The surface this nanobody covered had two characters: an oily, aromatic patch built around a helix, and acidic side chains on a second helix and a nearby strand and loop. It belonged to a DUF952 domain-containing protein from Leptolyngbyaceae.

Target sequence: MDVILHITSRSHWQHAQQASAYCADSLDSEGFIHCSTPNQVVWVANTFYQGQSGLVLLCIAPSQVQPELRYDEIETGERFPHIYGPLNLDAVIQVLEFEPDTAGRFVLPGAIAFSRVQTFKLISSRS

Starting nanobody: EVQLQASGGGLVQAGGSLRLSCAASGRTLRGYDMAWFRQAPGKEREFVTAISGLTGRTSYTDSVKGRFTISRDNAKNTVYLEMNSLKPEDTAVYYCATRMGLYGRFLDIESHYDYWGQGTQVTVSS

Predicted starting complex, target first:
């Protein structure tokens, strides 16, 4: 499973549903929407979004993204998914609440963690 | 939301020194790239220097190398620009700017910076 994830505010996502496309603020200034893989998103959240409430996690199917999707290298050598255009809403296959705990820290939502664990277990054995 | 406040500008004679500060509020800048840009009267805004939030790597435009030093204090949520051996050509409004450290390796692309301070005037007299 190759889901990619985008952190945004609940209100911004609600606005996008009325506008028929999702445009992150970075799309206007930078030309792309910042995304993360499941292995990256918790680190991103805890680095840049610590303690912020009112967030949702957009779960995006890469094969359904209409704009160009690139995995661009950042300074550390790690590659992150970037969507170079307005995100078509039918590429968003799930929207999850994404709230920090009482210490302001984020963890991977169970819905994503369960899917990834189940996928790996099916491939390698469920022991 | 990040708000940036640049300060420390002023009038100084050529050869003098100044220290600029850029204090952030609204959230921590841990992991954020921080940059200084400057705009002289009648000119386009240009890159001066930046520091990577993830690695601490610095970049400087050629005309300031060896004279300017960028640093950050994450506990104070502040970035500094030490400017030494100032020249009249350094006269400009200096702007601090920041972005999440999730961009590529180039720190000097102005359009990649999402949050900007109001700027502080530096005037270097001959």

Nothing here was measured: the structures were predicted, and each effect on binding was a computational judgment of the modelled interface. Residues are numbered sequentially along each chain, not by an antibody scheme. Each round mutated the template, meaning the best design so far, within its binding loops, CDR1, CDR2 and CDR3.

Round 1 tried R57H in CDR2, where the arginine formed a salt bridge with the target's E75. The variant's predicted grip on the target loosened. No reliable pose emerged, but histidine is shorter than arginine and mostly uncharged, so it probably could not sustain the bridge.

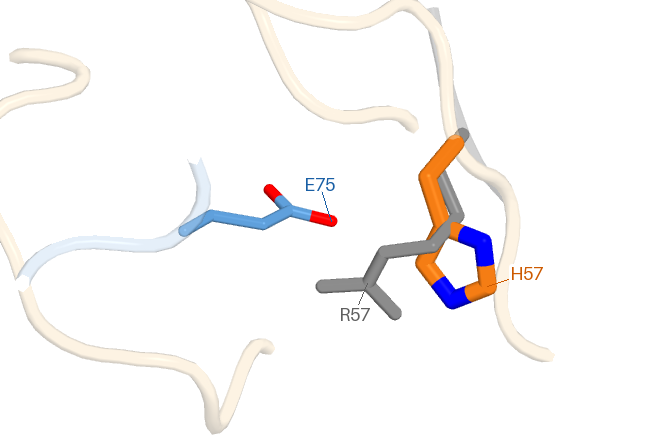
R57H beside the target's E75, with the old side chain in gray, the new one in orange and target residues in blue. Only one of the repeated predictions is pictured each time, with dashes for its possible hydrogen bonds; the text counts only contacts that most of the models share.

Round 2 made M100L in CDR3, replacing a methionine that rested against the target's F48 and Y49. The modelled interface became weaker, and the binder's placement was uncertain. Both side chains are hydrophobic, but branched leucine may have lacked the reach and flexibility to settle against those rings.

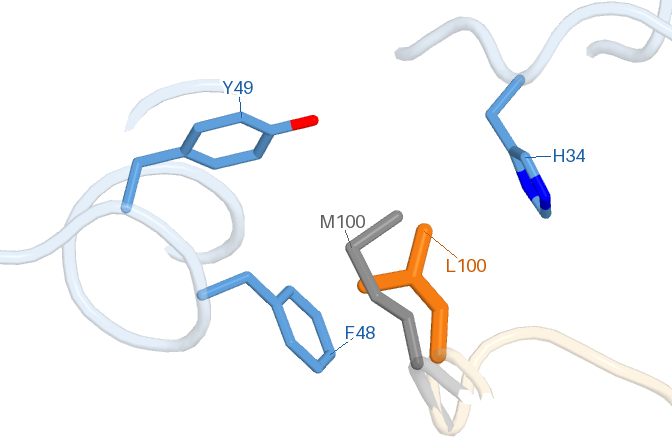
M100L with the target's H34, F48 and Y49.

In round 3, Y103N replaced a CDR3 tyrosine lying against the target's E30, F32 and H34. Binding was expected to fall sharply relative to the template. With no trustworthy pose to inspect, the likely explanation was that a small amide could not cover the surface the ring had covered.

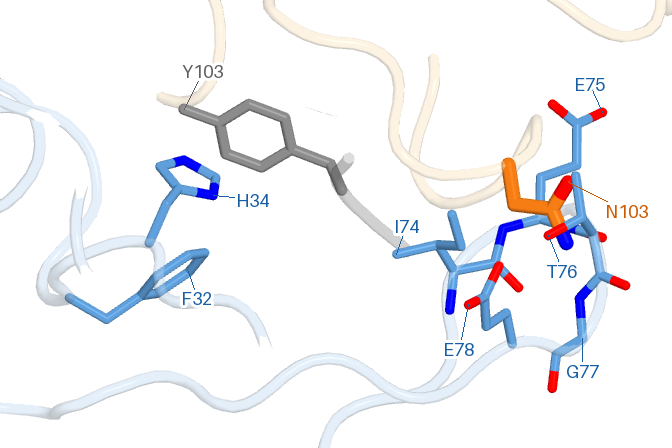
Y103N laid onto the earlier design's pose, near target residues including F32, H34, I74 and E75.

Round 4 combined G31N, T55L and D114N, one in each loop. The binder's G31 had only grazed the target's T47 and F48, while T55 touched and hydrogen-bonded to the target's E75. In CDR3, D114 hydrogen-bonded to the target's S29 but sat near the like charge of E30. Predicted binding improved, and this variant became the template.

N31 now nestled against T47 and F48, and L55 lay against the target's E75 and T76, with a backbone hydrogen bond to E75. N114 just brushed E30, and the binder's R30 lost its hydrogen bond to the backbone of the target's N46. Fuller packing and less charge repulsion could both have helped, though no single mutation could be credited.

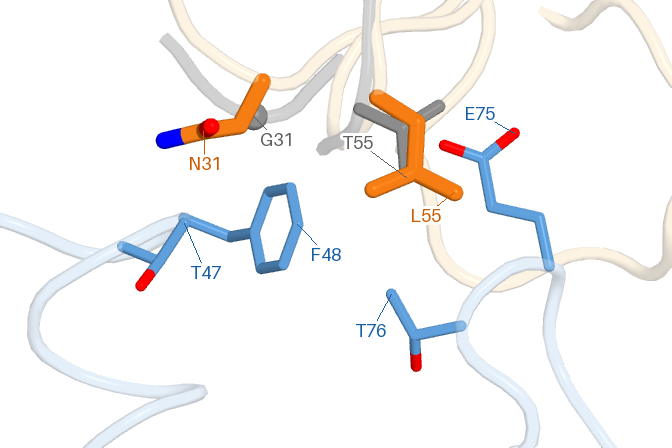
T55L and G31N with the target's T47, F48, E75 and T76.

Round 5 tested S111H, at a CDR3 serine in faint contact with the target's S29. The change seemed to do little for predicted binding, so the template kept its serine. The histidine leaned on the target's S29 and E30 and made a backbone-to-backbone hydrogen bond with E30. The contacts did not explain why those additions brought no gain.

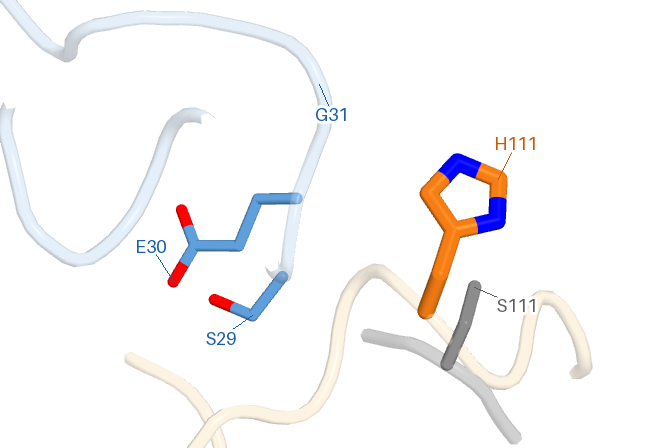
S111H with the target's S29, E30 and G31.

Round 6 introduced G53S in CDR2, where the glycine had no consistent contact with the target. The computed grip loosened greatly, and the binder could not be placed reliably. Contacts offered no explanation, though the loop may have needed a backbone shape or tight spacing that only glycine allows.

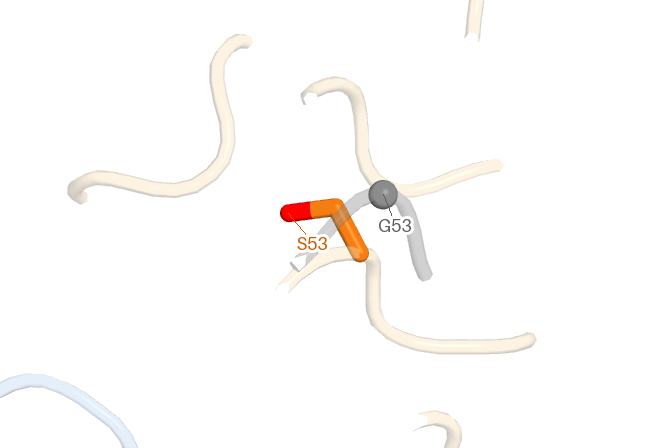
G53S, with no target residue close enough to be drawn.

Round 7 brought together N31L, L55G and S111E. The binder's N31 had rested on the target's T47 and F48, L55 had met E75 and T76 with a backbone hydrogen bond to the former, and S111 had skimmed S29. The modelled interface became far weaker, with no dependable pose. Stripping away the leucine's packing or putting an acid near the target's E30 might have been costly, but the three effects could not be separated.

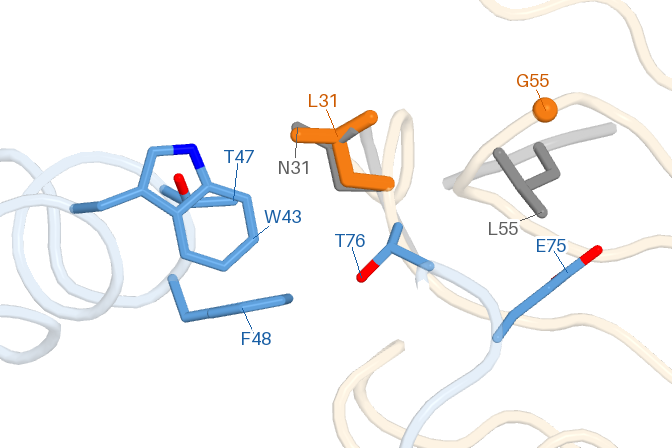
N31L and L55G with the target's W43, T47, F48, E75 and T76.

In round 8, L102F enlarged a CDR3 leucine tucked against the target's W43 and F48. Binding was expected to drop far below the template's. No clear arrangement was predicted. An aromatic patch can welcome another ring, but this spot probably suited leucine's particular size and shape.

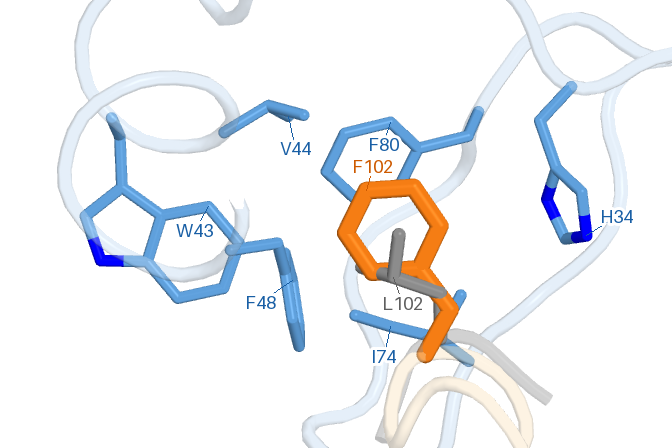
L102F among the target's H34, W43, V44, F48, I74 and F80.

Round 9 made R57F, L102P and Y103F. The binder's R57 had paired with the target's E75, and L102 had touched W43 and F48. Y103 had pressed against and hydrogen-bonded to the target's E30, while its backbone bonded to that of E75. Predicted binding worsened greatly, leaving the pose unresolved. The variant gave up a positive charge and a hydroxyl and put a rigid proline into CDR3, any of which might have contributed.

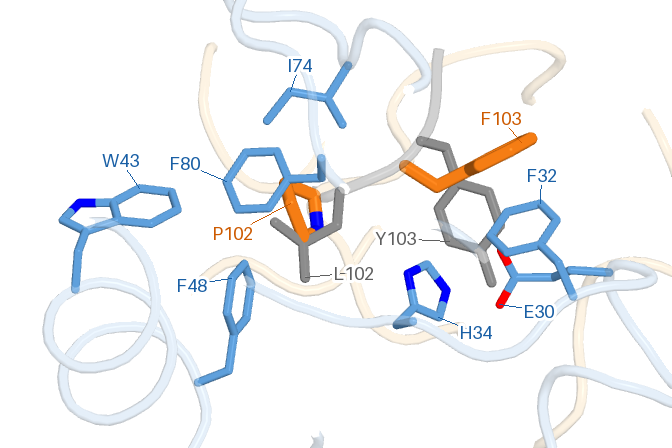
L102P and Y103F with target residues including E30, H34, W43 and F48.

Round 10 tried Y32W in CDR1, where the tyrosine lay against the target's F48. The change seemed to help in the prediction, and W32 joined the template. Tryptophan kept the same partner, and the binder's R27 gained a contact with the target's Q52. The broader ring plausibly covered F48 more fully.

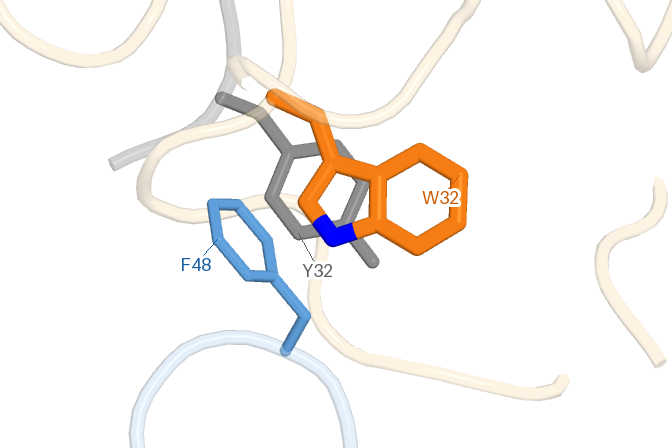
Y32W beside the target's F48.

Round 11 put S52D into CDR2, replacing a serine that hydrogen-bonded to the target's E75. The predicted grip loosened drastically, and no convincing pose remained. Aspartate probably swapped a hydrogen-bond donor for a repelling charge, at a glutamate that already had the binder's acidic D33 nearby.

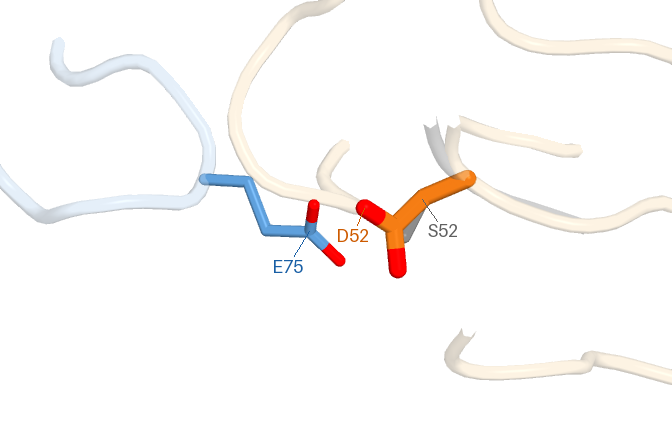
S52D laid onto the earlier design's pose, beside the target's E75.

Round 12 tested R27F in CDR1. The arginine had hydrogen-bonded to the backbone of the target's F48 and touched Q52. The modelled interface became stronger, and F27 was carried forward.

The phenylalanine itself made no lasting contact with the target. Elsewhere, the binder's H112 came to rest on the target's E30, while Y103 lost touch with the target's F32. These contacts did not clearly explain the gain, which may have come indirectly from how the loops settled.

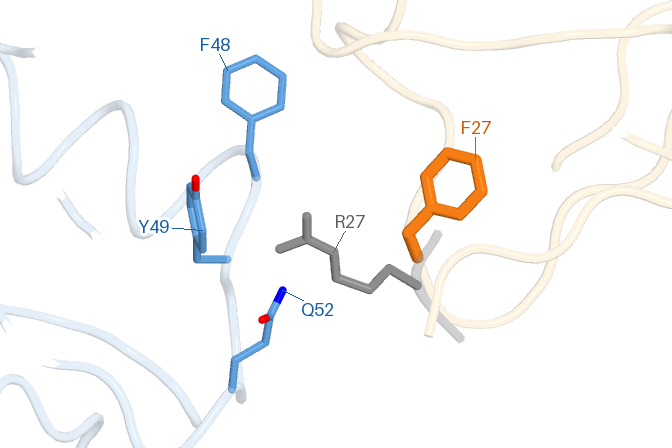
R27F with the target's F48, Y49 and Q52.

In round 13, G104R replaced a CDR3 glycine that lightly brushed the target's E73, I74 and E75. Binding was expected to decrease steeply. The arginine did lie against E73 and I74, and the binder's N114 gained a hydrogen bond to the target's S29, but Y103 lost its bond to the target's H34. Although the charge suited this acidic stretch, the added bulk or lost flexibility may have disturbed the neighboring tyrosine.

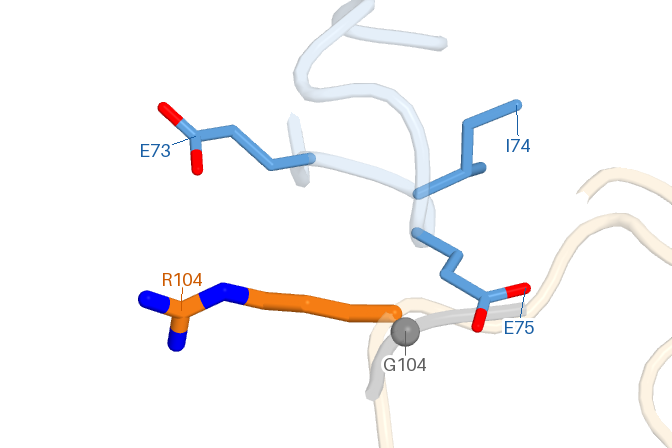
G104R with the target's E73, I74 and E75.

Round 14 made W32L, at the CDR1 tryptophan resting on the target's F48. Computed binding worsened severely, and the new contacts could not be read with confidence. Taken with the earlier tyrosine, this suggested that the position rewarded a broad aromatic face, and that being hydrophobic was not enough.

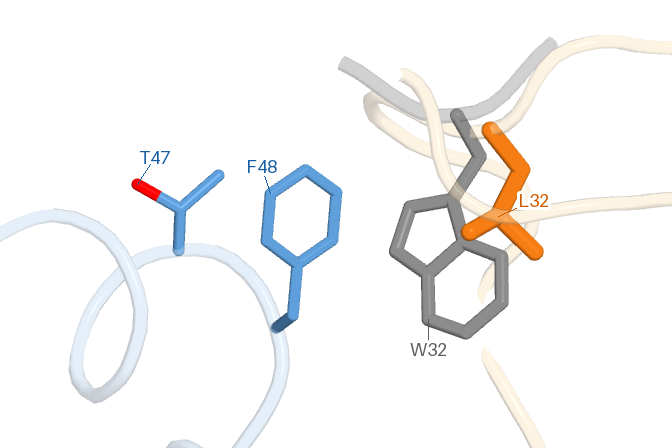
W32L with the target's T47 and F48.

Round 15 tried L102I, where the CDR3 leucine now touched the target's W43, F48 and F80. The change seemed to hurt predicted binding badly. Isoleucine kept W43 and F48 but traded F80 for V44. The binder's Y103 lost its hydrogen bonds to the target's H34 and E75 backbone, and N114 lost one to E30. Moving the branch point apparently shifted the surrounding loop, consistent with the need for a precise shape suggested by phenylalanine.

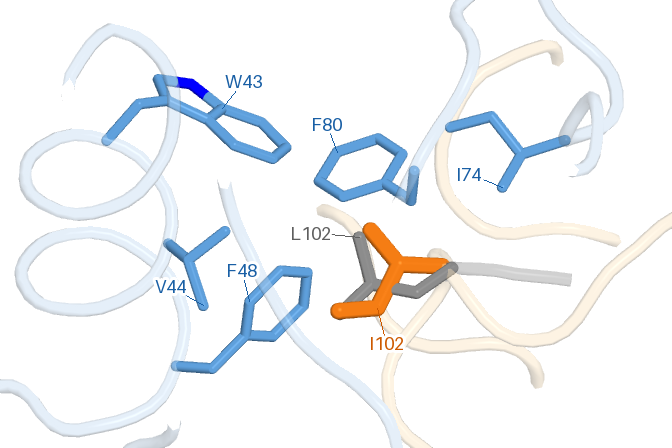
L102I among the target's W43, V44, F48, I74 and F80.

The best design overall was the template from round 12, carrying R27F, G31N, Y32W, T55L and D114N. It was predicted to bind far better than the starting nanobody, with a confidently modelled interface.

Final nanobody: EVQLQASGGGLVQAGGSLRLSCAASGFTLRNWDMAWFRQAPGKEREFVTAISGLLGRTSYTDSVKGRFTISRDNAKNTVYLEMNSLKPEDTAVYYCATRMGLYGRFLDIESHYNYWGQGTQVTVSS

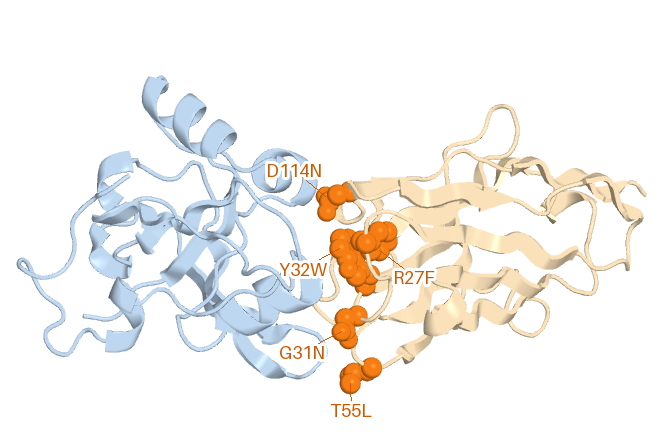
The whole final complex, with the target in pale blue, the binder in pale orange and the side chains that differ from the start as orange spheres.

On the target's aromatic patch of W43, F48, Y49 and F80, the predictions favored closely fitted hydrophobic side chains from the binder: tryptophan at 32, flexible methionine at 100 and leucine at 102. Around the target's E75, they favored a small hydrogen-bond donor at binder position 52 and arginine at 57, with leucines at 54 and 55 supplying packing and backbone hydrogen bonds. Tyrosine at 103 tied the target's E30, H34 and E75 together. The binder's N31, L55 and neutral N114 were favored as a set, and F27 without any clear contact to explain it.

The predictions argued against placing another acid beside the target's E75, shrinking the binder's rings at 32 or 103, and adding side chains to its glycines at 53 and 104. They also disfavored seemingly mild hydrophobic swaps at 100 and 102, where this target appeared to care about shape as well as chemistry.